# Substitutions in a minibinder against a bacterial DUF3223 protein

The target was a bacterial DUF3223 domain-containing protein.

Target sequence: MTKTVSLPNGRTWRPQSAALDHFKDMLNRYADGQRVTDQQDHDDLAALLSVYDAVPGLSETKTGVGVDYFYRDLDREPRPGGVKTSCFYVMRQDGTAVDFSAIKAVRVASA

Starting binder sequence: NSFFYNGYGFSEEERALARRLVIEYLREEGVDDPEEDLIEMLLKILSEYAPYIKTVDDVRWLLDKQ

The two are predicted to dock like this:
């Protein structure tokens, strides 16, 4: 069955792979260490994050005290063979930062 | 960034293994009977890391933060 991804900012994709492609292409437009400066990109990430955080769980939300900005940087976790990957991070208004998975978030948002 | 078998992506054998591992990963994440477009997109994302994909944990480590 083909699932649709719909975000609260009105963005929608069908199938799920179109949404994944959207966020992968977005990541590729930024360099490691670069803030997400495009307002539409910011709004899409914020909408995606809100879906991720709405899932009931035991963990803190990725939003935390509030989003300041998103940015791209290297993943700090070790990977097999020393492989380096990049991901989106949330910079919160209190100066703390956390990564979040666009792939997992899109999967959560798919219906 | 699309990759073909003879570029910076999977060999035929690597792709076959990676495909099985992606399906296993998705089942562990609660996705039974995943759509082909999802499998193909995850393989496209993973293609840059072809030599490092040997187990389902490798797939998990490469995808969980992207």
């Amino acid at each position: 069955m083909t699932k649709t991804v719909s975000l609260p900012n009105g963005r929608t994709w069908r199938p799920q792979s179109a949404a994944l492609d959207h966020f992968k292409d977005m990541l590729n437009r930024y360099a490691d260490g670069q803030r997400v400066t495009d307002q539409q990109d910011h709004d899409d990430l914020a909408a995606l994050l809100s879906v991720y955080d709405a899932v009931p769980g035991l963990s803190e939300t990725k939003t935390g005290v509030g989003v300041d900005y998103f940015y791209r940087d290297l993943d700090r976790e070790p990977r097999p063979g020393g492989v380096k990957t990049s991901c989106f991070y949330v910079m919160r208004q209190d100066g703390t930062a956390v990564d979040f998975s666009a792939i997992k978030a899109v999967r959560v948002a798919s219906a | 960034n699309s990759f073909f078998y003879n570029g910076y992506g999977f060999s035929e054998e690597e792709r076959a293994l990676a495909r099985r591992l992606v399906i296993e990963y998705l089942r562990e994440e609660g996705v039974d009977d995943p759509e082909e477009d999802l499998i193909e997109m995850l393989l496209k994302i993973l293609s840059e890391y072809a030599p490092y994909i040997k187990t389902v944990d490798d797939v998990r480590w490469l995808l969980d933060k992207q």

Every structure, gain, loss and neutral result described here was estimated by computation rather than measured.

## Met41 to Leu and Trp61 to Gly

In the starting design, the first reference, binder Met41 lay against target Ser17, Leu20, Asp21 and Lys24, while Trp61 rested on target Arg79 and Pro80. Substituting Leu and Gly was predicted to be severely damaging. No reliable binding arrangement emerged. Glycine may have both emptied a contact and loosened the binder's third helix.

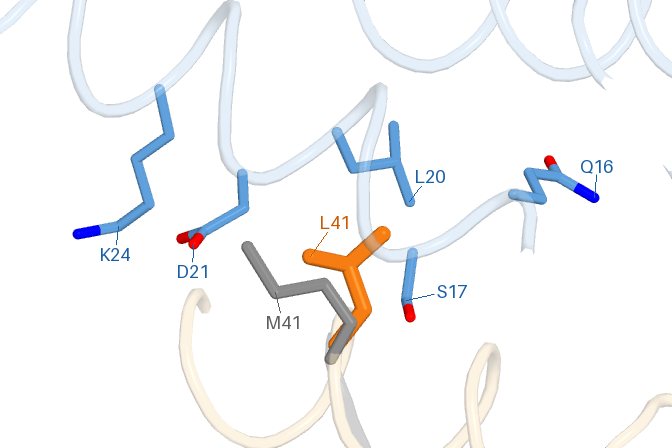
Met41 to Leu overlaid on the reference pose, with the old side chain gray, the new one orange, and target residues including Ser17, Leu20 and Asp21 blue. Here and below, any dashes link polar atoms that lie close in one sampled model; the text goes by what most predictions agree on, which may be fewer bonds.

## Ile53 to Val and Trp61 to Tyr

Binder loop residue Ile53 had no lasting target contact, whereas Trp61 supplemented its packing with a backbone hydrogen bond to target Arg79. Val and Tyr here were predicted to be advantageous, and the variant became the reference. Tyr61 kept that bond and the contact with target Pro80, while Val53 stayed unengaged. Binder Asp37 gained a bond to the backbone of target Gln16, but other contacts disappeared, leaving no clear explanation.

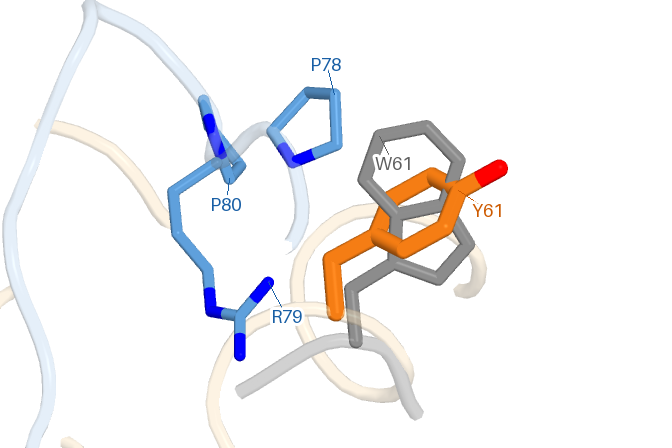
Trp61 to Tyr beside target Pro78, Arg79 and Pro80.

## Leu38 to Phe and Gln66 to Trp

Leu38, in the binder's second helix, touched target Gln16. The binder's terminal Gln66 hydrogen-bonded to target Lys24 and paired backbones with Ala102 and Ile103. Making both aromatic was predicted to be highly damaging. The binder could not be placed reliably, perhaps because one or both rings were too bulky.

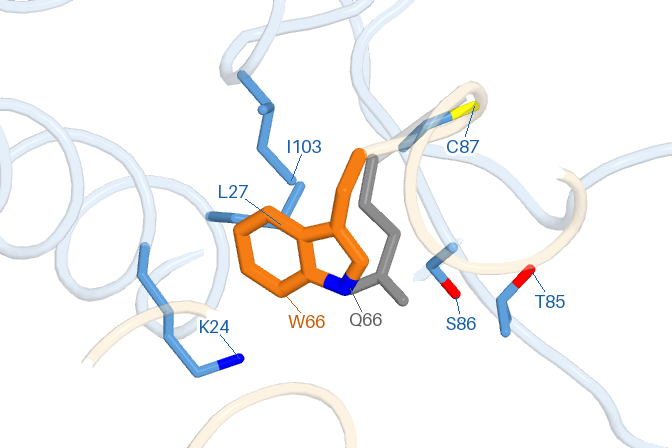
Gln66 to Trp near target Lys24, Leu27 and Ile103.

## Leu62 to Asn and Gln66 to Ser

This variant shortened the same terminal residue and replaced third-helix Leu62, which nestled against target Pro80 and Val83. The predicted effect was very damaging, with no convincing complex. Polar asparagine was plausibly a poor partner for that nonpolar patch, and serine may have been too short to reach target Lys24.

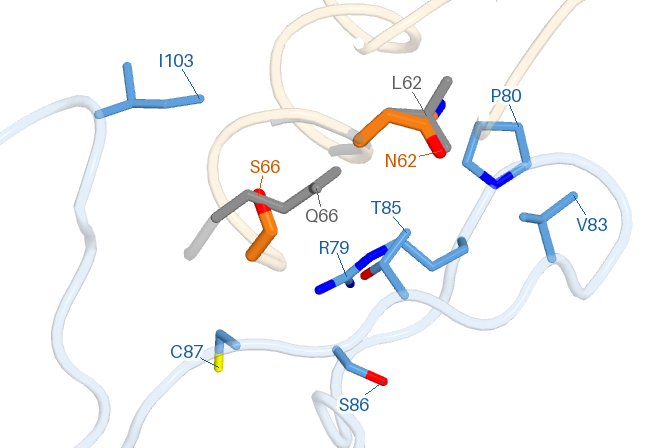
Leu62 to Asn and Gln66 to Ser overlaid on the reference pose, with target Pro80, Val83 and Ile103.

## Glu29 to Tyr and Leu38 to Ile

Glu29, in the binder's first helix, formed a salt bridge with target Arg107, and binder Leu38 met target Gln16. Together, the substitutions were predicted to be severely damaging. The binding geometry became uncertain. Tyrosine removed a complementary charge, while isoleucine branches close to the backbone and suits helices less well than leucine, so either could have contributed.

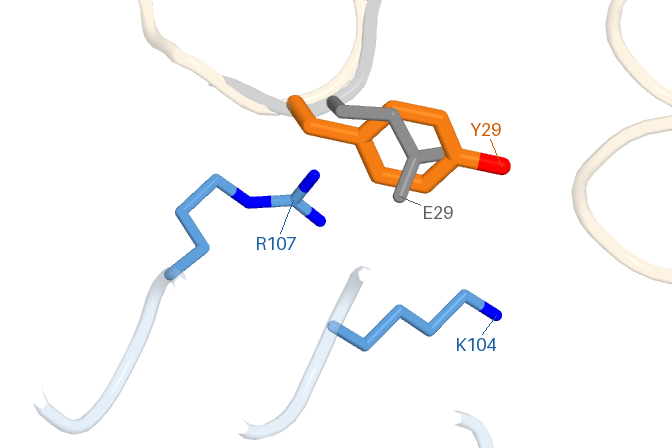
Glu29 to Tyr superimposed on the reference pose beside target Lys104 and Arg107.

## Lys44 to Arg and Lys65 to Glu

Both binder lysines formed salt bridges, helical Lys44 with target Asp21 and tail residue Lys65 with target Asp75 and Glu77. Prediction marked their replacement as strongly damaging, and no dependable placement was found. Arginine preserved the charge, so the likelier cause was glutamate facing an acidic patch.

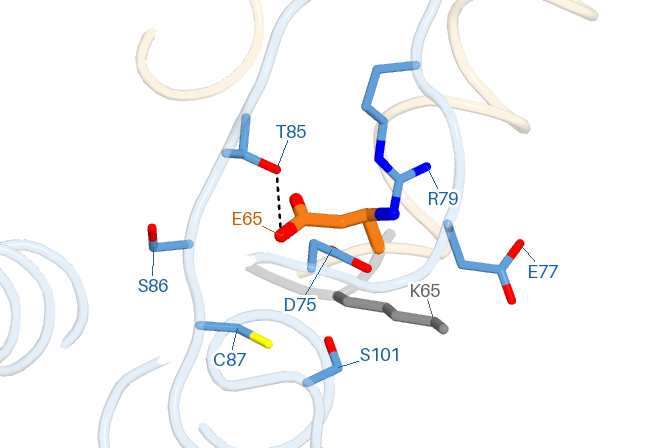
Lys65 to Glu near target Asp75, Glu77 and Cys87.

## Glu29 to Asp and Leu63 to Arg

Binder Glu29 paired with target Arg107, and third-helix Leu63 leaned on target Ile103. Asp and Arg in their places were predicted to be very damaging. The complex was left unresolved. The shorter acid may have strained the salt bridge, and arginine brought a charge to a hydrophobic contact.

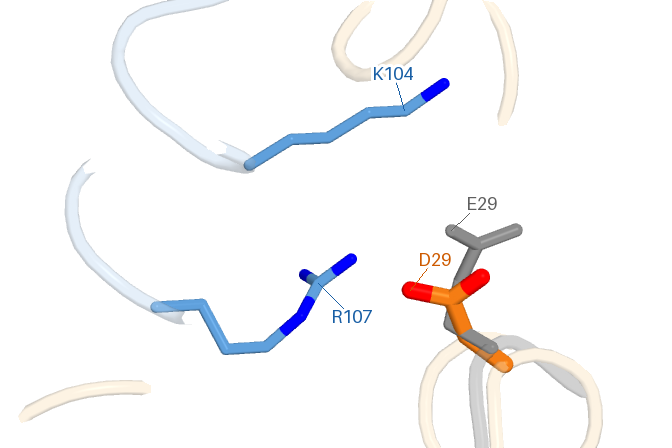
Glu29 to Asp overlaid on the reference pose, with target Lys104 and Arg107.

## Tyr61 to Trp and Leu62 to Ile

These binder neighbours both touched target Pro80, with Leu62 also reaching target Val83. Restoring tryptophan alongside an isoleucine was predicted to be highly damaging. Trp61 lay against target Arg79 and Pro80 without the backbone hydrogen bond, and Ile62 held no persistent contact. Side-chain shape seemed to matter here as well as hydrophobicity.

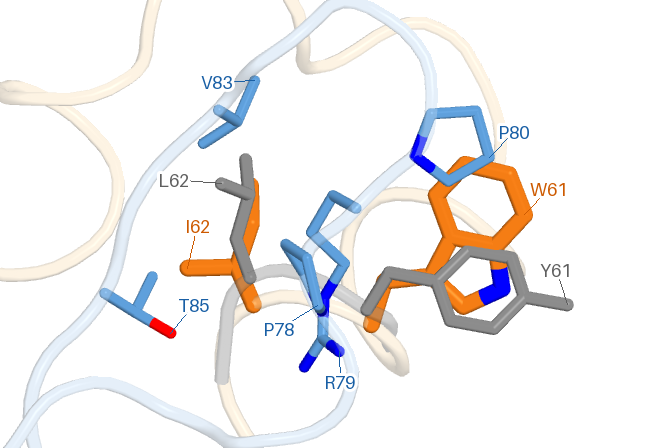
Tyr61 to Trp and Leu62 to Ile beside target Arg79, Pro80 and Val83.

## Tyr61 to Trp and Leu62 to Phe

The same binder pair, facing target Pro80 and Val83, next received two large rings. In the predictions, this was severely damaging. Phe62 spread across target Arg79, Pro80, Val83 and Thr85, but binder Val31, Asp37 and Met41 each lost some packing as other contacts formed. The bulk may have shifted the binder, though the contacts gave no clear answer.

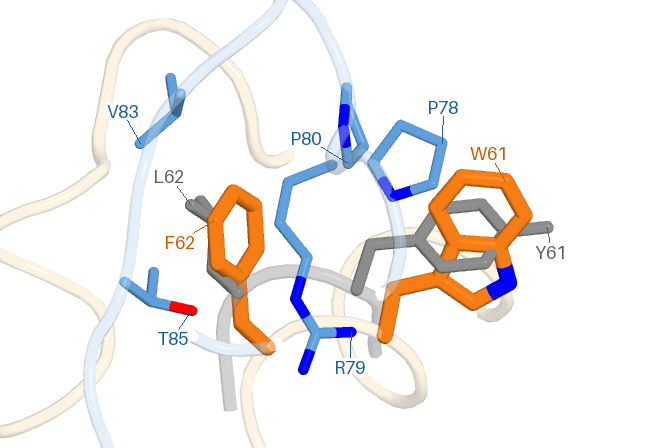
Tyr61 to Trp and Leu62 to Phe with target Arg79, Pro80, Val83 and Thr85.

## Glu35 to Gln and Leu42 to Ile

Binder loop residue Glu35 touched target Thr2 and Lys3, hydrogen-bonding to the latter's backbone, while second-helix Leu42 met target Ile103. These conservative substitutions were predicted to be strongly damaging. No trustworthy arrangement remained, possibly because of the lost charge or altered packing around the helix.

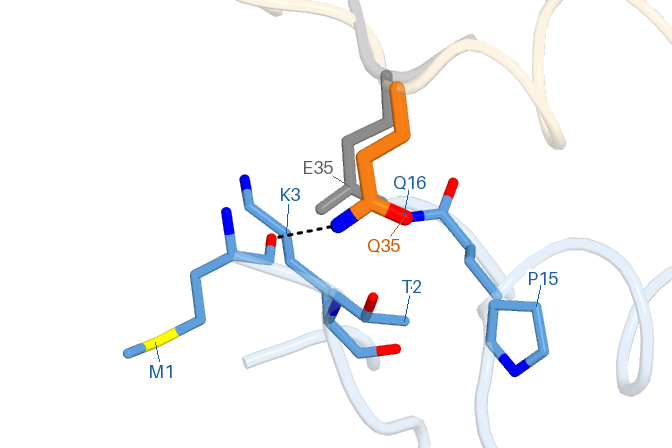
Glu35 to Gln near target Met1, Thr2 and Lys3.

## Glu28 to Gln and Lys65 to His

Glu28, in the binder's first helix, had no consistent target partner. Binder Lys65 lay against target Cys87 and Asp99 and formed salt bridges with Asp75 and Glu77. The pair of substitutions was predicted to be highly advantageous, and both were carried forward in the new reference.

His65 gave up those salt bridges and hydrogen-bonded through its backbone to target Thr85, while binder Asp64 gained a backbone bond to target Ser101. A better-seated tail may explain the gain, although Gln28, still without a steady contact, could have helped indirectly.

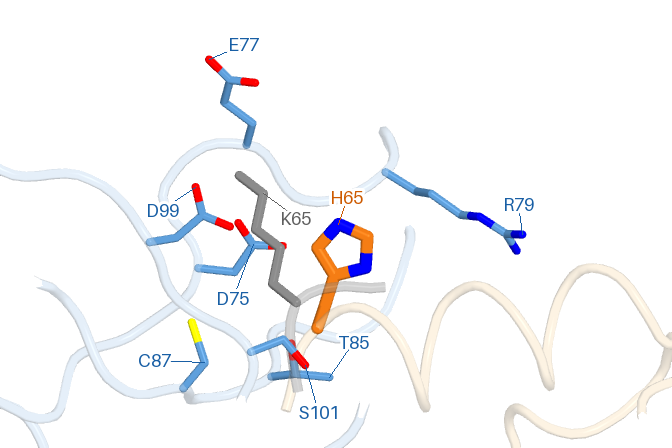
Lys65 to His among target Asp75, Glu77, Thr85 and Ser101.

## Met41 to Ser and Ile45 to Trp

On the binder's second helix, Met41 covered target Ser17, Leu20 and Asp21, and Ile45 touched target Lys24. Shrinking one and enlarging the other was predicted to be tolerated, with essentially no change, so the reference stayed. Ser41 hydrogen-bonded to target Ser17 and Asp21, while Trp45 reached target Phe23, Lys24, Leu27 and Ile103. Losses elsewhere, including binder Tyr61's bond to target Asp75, may have offset these additions.

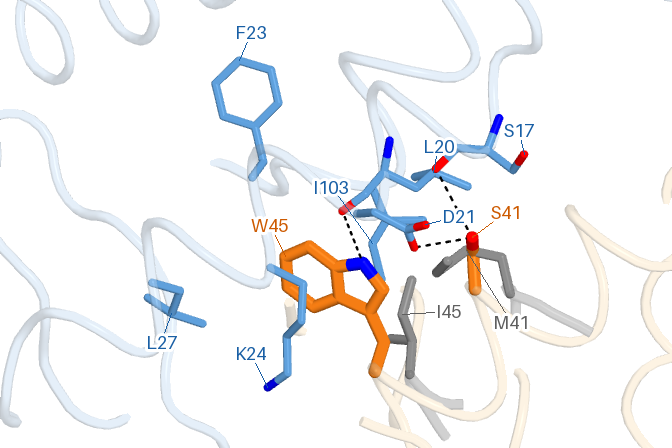
Met41 to Ser and Ile45 to Trp with target Ser17, Asp21, Phe23 and Leu27.

## Leu38 to Thr and Met41 to Arg

Binder Leu38 now only grazed target Gln16, Ser17, Leu20 and Arg107, a helical turn from where binder Met41 covered target Ser17, Leu20 and Asp21. The variant was predicted to be damaging. Thr38 hydrogen-bonded to target Gln16, and Arg41 formed a salt bridge with target Asp21, but binder Lys44 lost its own. Arginine may simply have displaced an existing partner.

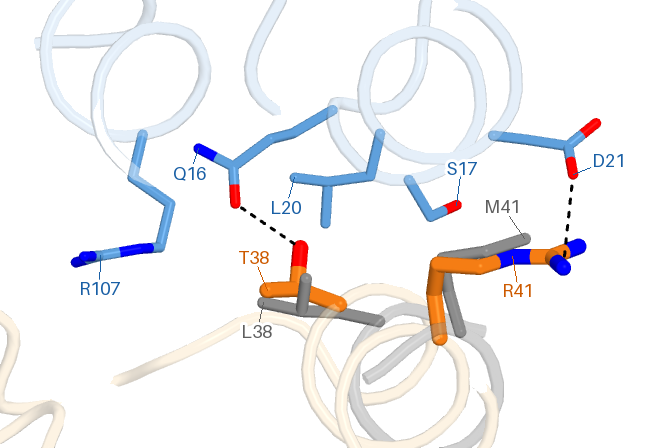
Leu38 to Thr and Met41 to Arg facing target Gln16, Leu20 and Asp21.

## Leu38 to Ala and Asp58 to Ala

Alanine replaced both the binder's lightly engaged Leu38 and third-helix Asp58, which formed a salt bridge with target Arg79. The predicted result was very damaging. Both alanines merely brushed the target, and binder Leu63 left target Ile103. The missing salt bridge probably mattered, though Leu38 may also have supported the binder's fold.

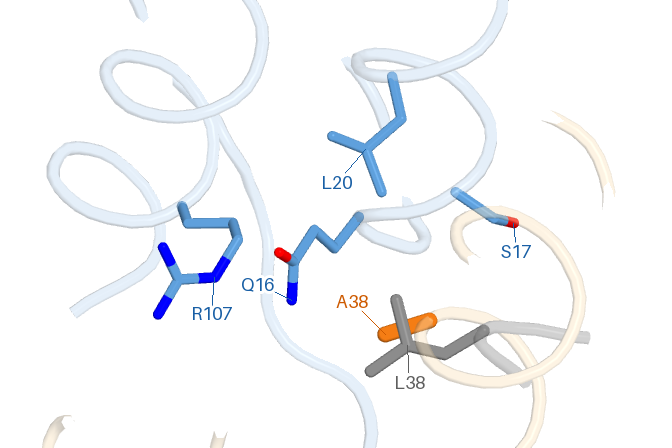
Leu38 to Ala near target Gln16, Ser17, Leu20 and Arg107.

## Leu42 to Gly and Ile45 to His

Binder Leu42 made glancing contact with target Leu20, and Ile45 rested against target Lys24. Gly and His at these positions were predicted to be severely damaging. The binder found no well-defined position. Glycine could have destabilized the second helix, and histidine offered less hydrophobic surface than isoleucine or tryptophan.

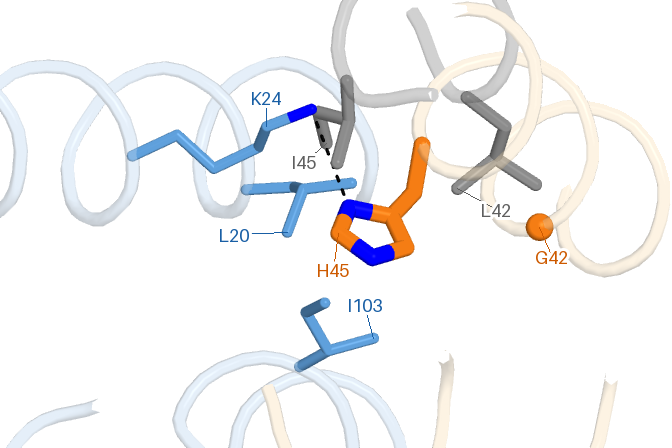
Leu42 to Gly and Ile45 to His beside target Leu20, Lys24 and Ile103.

## Asp58 to Glu and Tyr61 to Glu

Both binder residues engaged target Arg79, and Tyr61 also hydrogen-bonded to target Asp75. Two glutamates here were predicted to be strongly damaging. Glu61 took over the salt bridge to target Arg79, Glu58 had no stable partner, and binder Leu63 lost target Ser101 and Ile103. A relocated charge pair apparently could not make up for these losses and the missing ring.

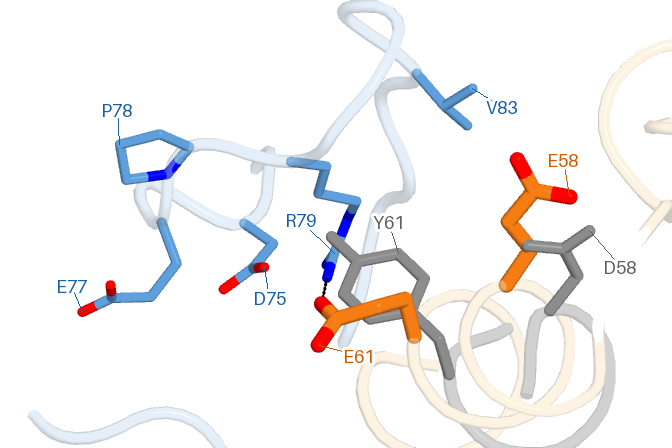
Asp58 to Glu and Tyr61 to Glu near target Asp75, Glu77 and Arg79.

## Tyr49 to Lys and His65 to Asn

Binder loop residue Tyr49 lay across target Val83 and Thr85, and the backbone of binder His65 bonded to that same threonine. Substituting both was predicted to be highly damaging. No credible complex formed, perhaps because flexible, charged lysine could not replace a flat ring, although asparagine may have contributed.

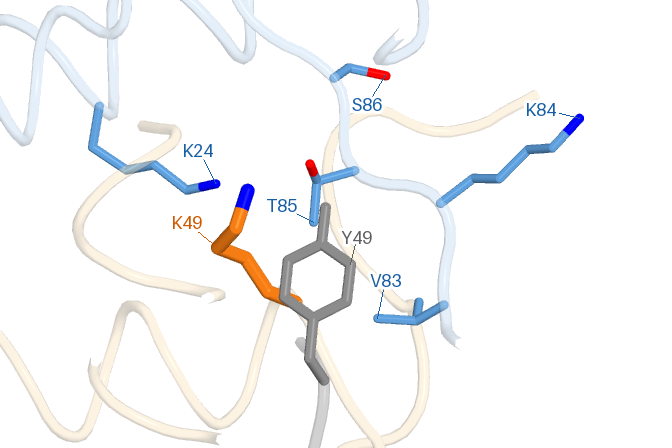
Tyr49 to Lys superimposed on the reference pose, with target Val83, Lys84 and Thr85.

## What this target wants from a binder

The best design combined Glu28 to Gln, Ile53 to Val, Trp61 to Tyr and Lys65 to His, a set predicted to be highly advantageous relative to the start.

Final binder sequence: NSFFYNGYGFSEEERALARRLVIEYLRQEGVDDPEEDLIEMLLKILSEYAPYVKTVDDVRYLLDHQ

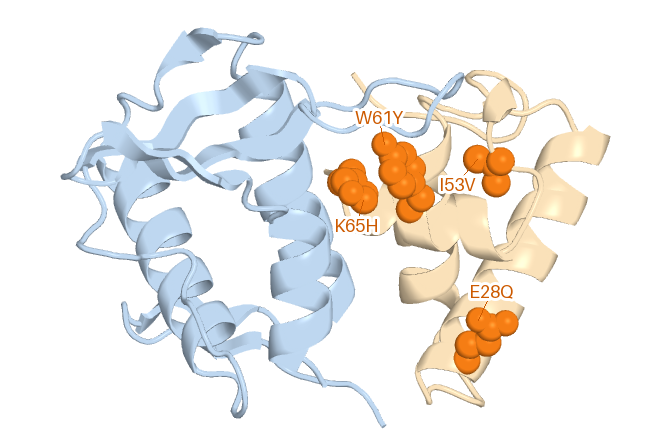
The final complex, with the target pale blue, the binder pale orange and side chains that differ from the start as orange spheres.

The predictions favored a binder that engaged three neighbouring surfaces. Against the target helix spanning Ser17 to Lys24, binder Asp37 supplied a hydrogen bond, Met41 and Ile45 supplied hydrophobic packing, and Lys44 and Glu48 complemented target Asp21 and Lys24. A small polar residue at binder position 41 was tolerated alongside tryptophan at 45.

Along the target loop from Asp75 to Thr85, they favored binder aromatics at 49 and 61, aspartate at 58 and leucine at 62. Near target Ser101 and Ile103, they favored hydrophobic Leu63 and backbone hydrogen bonds from the binder's end, with histidine at 65 and glutamine at 66.

The predictions disfavored variants with glycine in the binder's helices, isoleucine in place of its helical leucines, polar residues at 62 or 63, an acid at 61 or 65, or any tested replacement of Leu38. Because substitutions always came in pairs, each single-position preference remained an inference.